# Side-chain edits to a minibinder for an EF-hand protein

The target is an EF-hand domain-containing protein from Eumetazoa, possibly one domain of a longer chain. Its site is a broad, largely hydrophobic surface formed by several helices and loops, with charged residues around it. All structures and outcomes here come from computation, and none has been tested by experiment.

Target sequence: MGGSQSAFTVEELKEYQELTYFTQKEILHCFKRFQQLDPTLVTYNNKNPQLPQKTILKLPELEVNPFRDRICKVFSSSHDGNMTFEDFLDMMSVFSENAPKTVKVEYAFRIYDFNEDDYICESDLKRVIDRLCGEDDKLSSEDTNSIVKKILLEADLDDDNQLSFAEFEHVISKAPDFLNAFRIRV

Starting binder: EEEEDEEEIEELKKEFKDADDVASVVVYILFVLLQNVFDDDDDDFPLFLKLFKRFMRFFLKFFKKFRRRR

This is the structural model for those sequences.
């Protein structure tokens, strides 16, 4: 019952519930995790400060992700990778098991859209592939180009050498039961 | 050589099934895309295997570090 003096009022928690896929307990847990990133700045009197991307990237879940900077940028309301608590909460909510697959696919598209023009173009795909390999084990340019050409050949219905969200989602929706094996562990 | 690669991929898939973090969702969706683009009887399947092996070794190295901290 001491928890009734939490960082947020009941009305604030209800508002966050309506905007996310989280329960009130999950929202409070996310706040504690956000506060742990910078305990001196994030307080009960300053609950929604903007933390720099460098600080957000200390989150263990992001530290190992090859797209961690893109994730920060996509969820950053200031468009620079720096995140308020509300930005952080949205990110954690979308990637939780509570969020629908369709929402996750939409955010994945935005993460791969490096130039933010609402299409995944050839250069975006090359950057995606390079990110998957890491700095020490990149594929040759020839192999990378062949993968990119194959993706576009199979998915680019308009022959405009780029993927719209509809084309991206269509290719993913053809997924076999293989995807269900990965869901079991999330 | 290709048979060895396929066995290695199956071992890596077993390791990946234990992944349970936010980072896995973005990567999972990417491998769904690649799996749907590259059929396992496609002439280009060895190219997919090259990419998959690089990523899984990279990801599992950092994922093992992440799981120990949890």
């Amino acid at each position: 019952m001491g928890g009734s003096q939490s960082a947020f009022t009941v009305e604030e928690l209800k508002e966050y519930q309506e905007l996310t896929y989280f329960t009130q307990k999950e929202i409070l847990h996310c706040f504690k995790r956000f506060q742990q990133l910078d305990p001196t700045l994030v307080t009960y009197n300053n609950k929604n400060p903007q933390l720099p991307q460098k600080t957000i990237l200390k989150l263990p879940e992001l530290e190992v992700n090859p797209f961690r900077d893109r994730i920060c940028k996509v969820f950053s309301s200031s468009h620079d990778g720096n995140m308020t608590f509300e930005d952080f909460l949205d990110m954690m909510s979308v990637f939780s098991e509570n969020a629908p697959k369709t929402v996750k696919v939409e955010y994945a598209f935005r993460i791969y859209d490096f130039n933010e023009d609402d299409y995944i173009c050839e250069s975006d795909l090359k950057r995606v592939i390079d990110r998957l390999c890491g700095e020490d084990d990149k594929l040759s340019s020839e192999d990378t180009n062949s993968i990119v050409k194959k993706i576009l050949l199979e998915a680019d219905l308009d022959d405009d050498n780029q993927l719209s969200f509809a084309e991206f989602e269509h290719v993913i929706s053809k997924a076999p039961d293989f995807l269900n094996a990965f869901r079991i562990r999330v | 050589e290709e048979e060895e690669d396929e066995e290695e991929i199956e071992e890596l898939k077993k390791e990946f099934k234990d992944a349970d973090d936010v980072a896995s969702v973005v990567v999972y969706i990417l491998f769904v895309l690649l799996q749907n683009v590259f059929d396992d009887d496609d002439d280009d399947f060895p190219l997919f295997l090259k990419l998959f092996k690089r990523f899984m070794r990279f990801f599992l190295k950092f994922f093992k570090k992440f799981r120990r901290r949890r």

The 70-residue binder has three helices. Helix 2 lies along the site, with Val26 against target Phe67 and Ile71 and Leu30 against target Val128 and Leu132. Helix 3 runs past target Leu139 and Ile147. Every edit is to the binder, and each trial is compared with the working design, the best so far.

## Trial 1: Asp18 to Arg, Asn36 to Glu

Predicted affinity is about the same, and neither edit is kept. In helix 1, position 18 gives up its salt bridge to target Arg185. In helix 2, position 36 trades a hydrogen bond to the backbone of target Val171 for packing against Val171 and Lys174. Either the lost bonds matter little or the new packing offsets them.

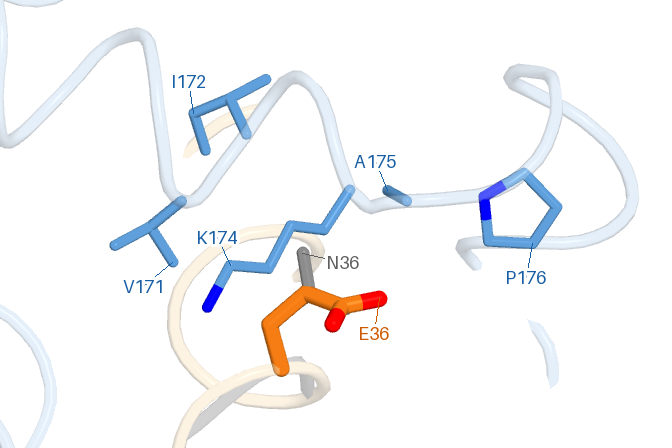
Asn36 to Glu near target Val171 and Lys174, with the old side chain gray, the new one orange and target residues blue. Each close-up shows one of several predicted models, with close polar atoms joined by dashes; some don't hold up in repeat predictions, and the text doesn't count them.

## Trial 2: Lys17 to Arg, Asp18 to Ser

Again the prediction hardly moves, so the working design stands. Arg17 grazes target Ala181, where lysine had no stable contact, and Ser18 loses the bridge to target Arg185. Removed twice without an evident cost, that bridge looks dispensable.

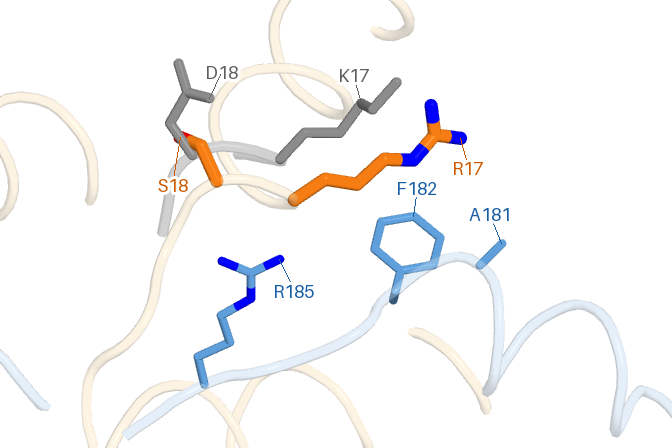
Lys17 to Arg and Asp18 to Ser, with target Ala181, Phe182 and Arg185.

## Trial 3: Lys17 to Arg, Leu30 to Arg, Leu34 to Gln, Phe63 to Met

This set is a predicted loss and is dropped. The variant cannot be placed reliably on the target, so its contacts are unknown. Leu30 had rested among target Phe67, Tyr112, Val128 and Leu132, and Leu34 on target Ile151. Putting charged and polar groups there is a likelier cause than the edits at 17 and 63, which had little contact.

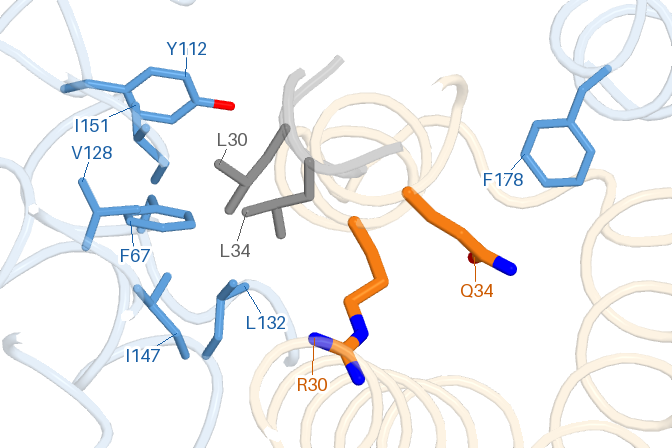
Leu30 to Arg and Leu34 to Gln, laid onto the earlier pose, with target Tyr112, Val128, Leu132 and Ile151.

## Trial 4: Tyr28 to Glu, Phe58 to Asn

Predicted affinity is higher, and both edits enter the working design. Tyr28 had packed against target Leu179 and Phe182 and hydrogen-bonded to the Leu179 backbone; Glu28 only skims that stretch. In helix 3, position 58 moves from target Pro66 to Cys133. Binder Asp44 also gains a salt bridge to target Lys150. Shedding the rings may let the binder settle differently, but neither edit can be credited alone.

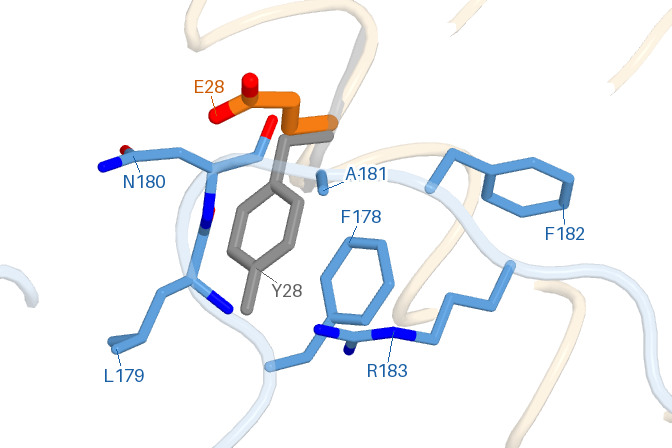
Tyr28 to Glu beside target Phe178 through Arg183.

## Trial 5: Ala23 to Glu, Leu30 to Phe

The pair brings a large predicted gain and is carried forward. Ala23 has no stable contact in the working design, whereas Glu23 meets target Phe182 and forms a salt bridge with Arg183. Phe30 leaves target Phe67, keeps Tyr112, Val128 and Leu132, and adds Leu125 and Ile129. The larger ring plausibly fills this hydrophobic pocket better, though the new bridge may contribute.

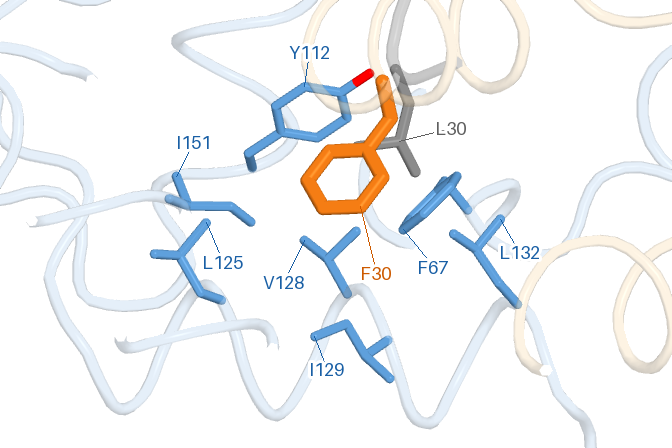
Leu30 to Phe among target Tyr112, Leu125, Val128, Ile129 and Leu132.

## Trial 6: Leu34 to Ile, Arg69 to Leu

Together these edits are expected to hurt, and both are left behind. Ile34 still lies on target Ile151, but binder Phe30 loses target Leu125. Near the binder's C-terminus, Leu69 cannot maintain arginine's salt bridge to target Glu63. The cost could come from that missing charge or from isoleucine's branching close to the backbone.

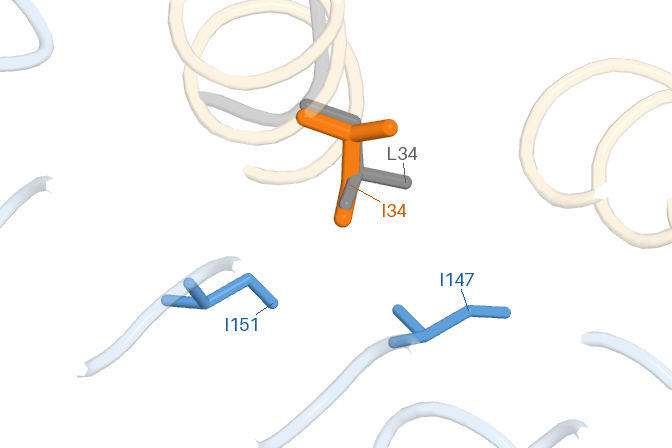
Leu34 to Ile next to target Ile147 and Ile151.

## Trial 7: Val22 to Ile, Val26 to Leu, Arg54 to Lys, Phe55 to Ile

Predicted affinity rises, and all four edits join the working design. Position 22 moves from target Val64 to Glu61, Leu62 and Phe95, and its backbone hydrogen-bonds to Asn65. Leu26 keeps target Phe67, Ile71 and Ile111 and reaches Ala108, while giving up packing on Phe95 and Tyr112.

In helix 3, Lys54 preserves the salt bridge to target Asp137, and Ile55 keeps target Leu132 but releases Phe182. Binder Asp21 gains a bridge to target Lys104, and binder Lys13 a hydrogen bond to the target's Phe182 backbone. Slightly larger aliphatic groups may seat helix 2 better, although no edit is isolated.

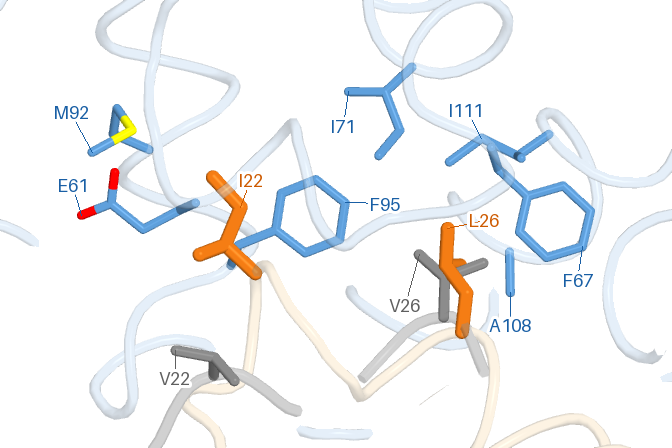
Val26 to Leu and Val22 to Ile, with target Glu61, Phe67, Ile71, Phe95, Ala108 and Ile111.

## Trial 8: Lys17 to Glu, Phe30 to Tyr

Predicted affinity is far lower, so the pair is discarded. Position 17 loses only a glancing contact with target Leu179. Tyr30 retains target Val128 and Leu132 but loses Ile129 and Tyr112, including the backbone hydrogen bond, and the binder shifts. The pocket probably accommodates the added hydroxyl poorly.

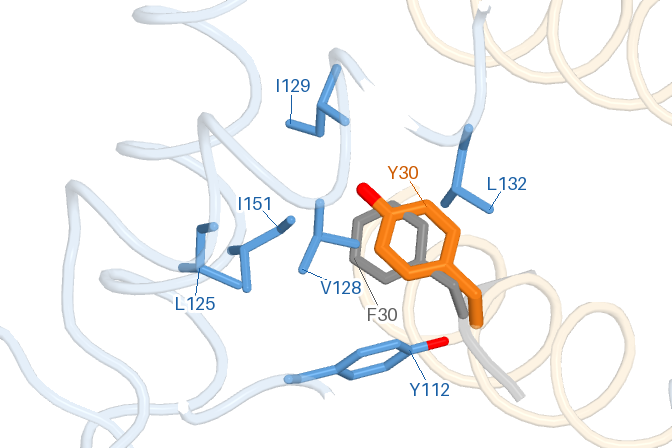
Phe30 to Tyr among target Tyr112, Val128, Ile129 and Leu132.

## Trial 9: Leu26 to Ala, Leu47 to Pro

A large predicted loss follows, leaving the working design unchanged. Ala26 no longer reaches target Ile71 or Ala108, and the binder changes position. Pro47 keeps leucine's contacts with target Asp143 and Ile147, but proline lacks a backbone NH and may distort helix 3. Both an underfilled pocket and a disturbed helix are plausible causes.

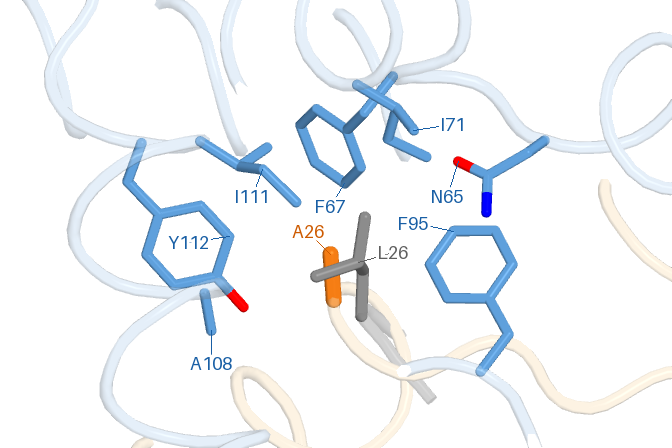
Leu26 to Ala near target Phe67, Ile71, Ala108 and Ile111.

## Trial 10: Glu23 to Met, Phe38 to Lys

Predicted affinity falls, and neither edit is retained. Glu23, which by now rests on target Glu61 and Val64, gives way to a methionine on Pro66 as the binder shifts. In the loop after helix 2, Phe38 had covered target Ile147 and Lys150; Lys38 holds neither. It may be repelled by Lys150 as well as lacking the ring's packing surface.

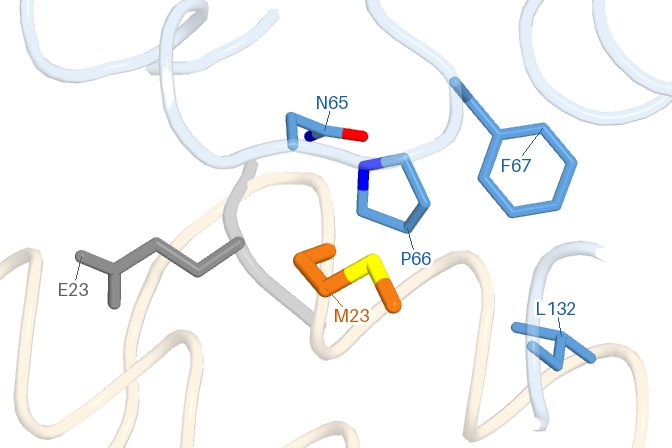
Glu23 to Met, with the old binder laid onto the new pose, near target Asn65, Pro66, Phe67 and Leu132.

## Trial 11: Asp5 to His, Phe30 to Met, Val37 to Asn, Arg67 to His

These edits are expected to hurt badly and are set aside. Met30 keeps the backbone hydrogen bond to target Tyr112 but stops packing against it. Asn37 retains target Lys150 while losing Ile151 and Glu154. Positions 5 and 67 had little or no contact, so thinner hydrophobic packing along helix 2 is the likelier explanation.

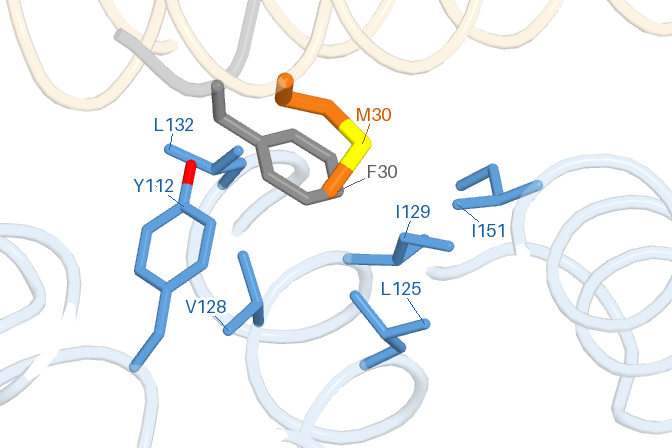
Phe30 to Met among target Tyr112, Val128, Ile129 and Leu132.

## Trial 12: Leu26 to Val, Phe52 to Leu

The result is a predicted loss, and the working design stays. Val26 regains packing on target Tyr112 but misses Ile71 and Ala108. In helix 3, Leu52 loses the ring's contacts with target Phe182 and Ile184. Both side chains shrink and give up hydrophobic partners, so either may be responsible.

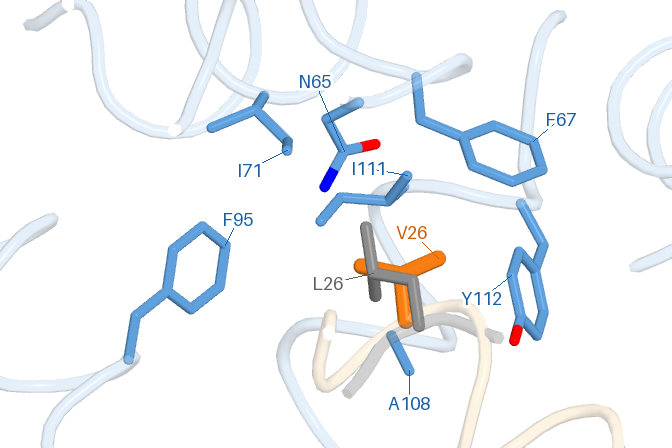
Leu26 to Val near target Phe67, Ile71, Ala108 and Tyr112.

## Trial 13: Leu26 to Glu, Leu47 to Val

Predicted affinity is lower, and the pair is not kept. In a shifted pose, Glu26 hydrogen-bonds to target Asn65 but abandons Ile71, Ala108 and Ile111. Val47 keeps target Asp143 and Ile147. One polar bond probably cannot repay placing a carboxylate at a hydrophobic patch, though valine may also suit helix 3 less well.

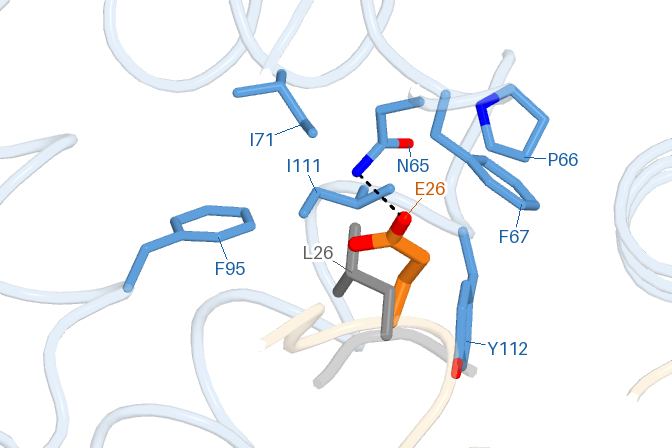
Leu26 to Glu near target Asn65, Phe67, Ile71 and Ile111.

## Trial 14: Leu33 to Met, Phe62 to Met

There is no clear predicted change, so the working design holds. In helix 2, Met33 adds target Ile151 and Phe168 to the existing Val171 contact. Position 62 only brushes the target around Val64 in either form. Touching more residues does not by itself raise predicted affinity.

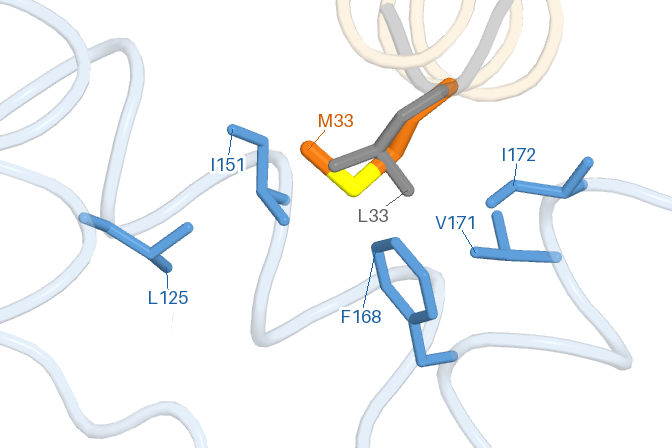
Leu33 to Met beside target Ile151, Phe168 and Val171.

## Trial 15: Ile9 to Asn, Arg67 to Leu

This combination is expected to hurt and is dropped. Asn9 loses isoleucine's packing against target Ile184, and Leu67 loses a marginal contact with target Glu61. Binder Lys13 also stops packing on target Phe182, suggesting that helix 1 holds the target's tail less well.

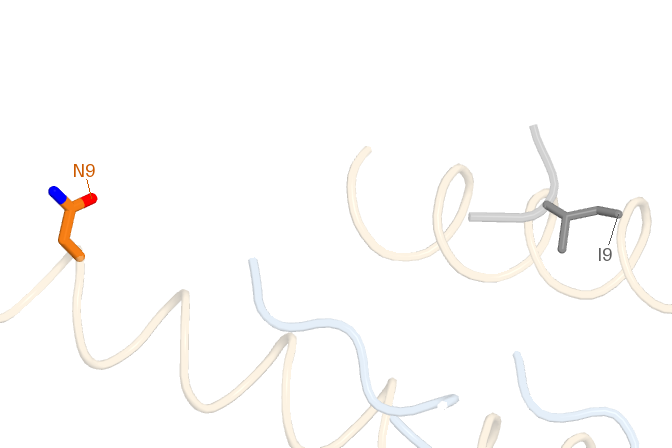
Ile9 to Asn, with the old binder laid onto the new pose and no target residue close enough to draw.

## Trial 16: Glu6 to Tyr, Asp21 to Glu, Val27 to Trp, Asp44 to Trp

Predicted affinity drops sharply, and none of these edits is kept. Tyr6 loses target Val186, while Glu21 preserves the bridge to target Lys104. Trp27 adds target Pro66 to its Leu132 contact. Trp44 packs on target Ser146 and Lys150 without a salt bridge, though binder Asp41 supplies one. The tryptophans may be too bulky, but the contacts do not explain so large a loss.

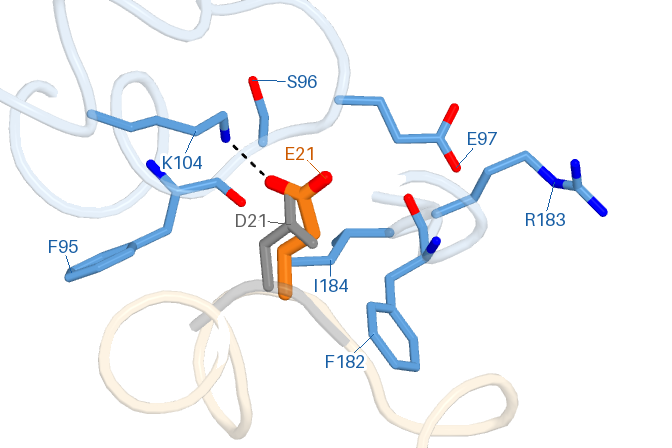
Asp21 to Glu near target Phe95, Glu97 and Lys104.

## The resulting design

The best design overall is that of trial 7, which also carries the edits of trials 4 and 5. Its predicted affinity is far higher than the starting binder's, and its interface is modelled with confidence.

Final binder: EEEEDEEEIEELKKEFKDADDIESVLVEIFFVLLQNVFDDDDDDFPLFLKLFKKIMRNFLKFFKKFRRRR

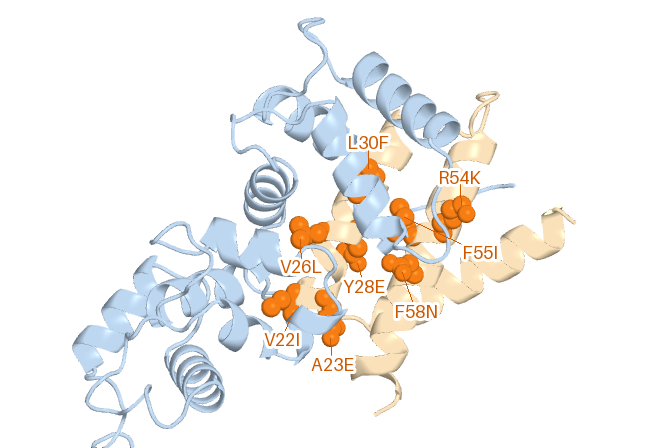
The whole final complex, with the target pale blue, the binder pale orange and side chains that differ from the start as orange spheres.

## What the predictions favor

The predictions favor a hydrophobic face on binder helix 2, centred on Phe30 against target Tyr112, Val128, Ile129 and Leu132, and Leu26 against target Phe67, Ile71, Ala108 and Ile111. Binder Ile22 extends that face at one end, and Leu34, Val37 and Phe38 cover target Ile147 and Ile151 at the other. Binder Ile9 and Phe52 supply hydrophobic partners for the target's tail around Ile184.

At the edges, the favored design pairs binder Asp21 and Asp44 with target Lys104 and Lys150, and binder Lys54 with target Asp137. Binder position 18 tolerates losing its acid, and 33 accepts leucine or methionine.

The predictions argue against tyrosine, methionine or arginine at binder position 30, smaller or acidic residues at 26, polar replacements at 34, 37 and 38, and proline at 47. Every trial combines edits, so these preferences remain inferences, best supported at 26 and 30, where several substitutions point the same way.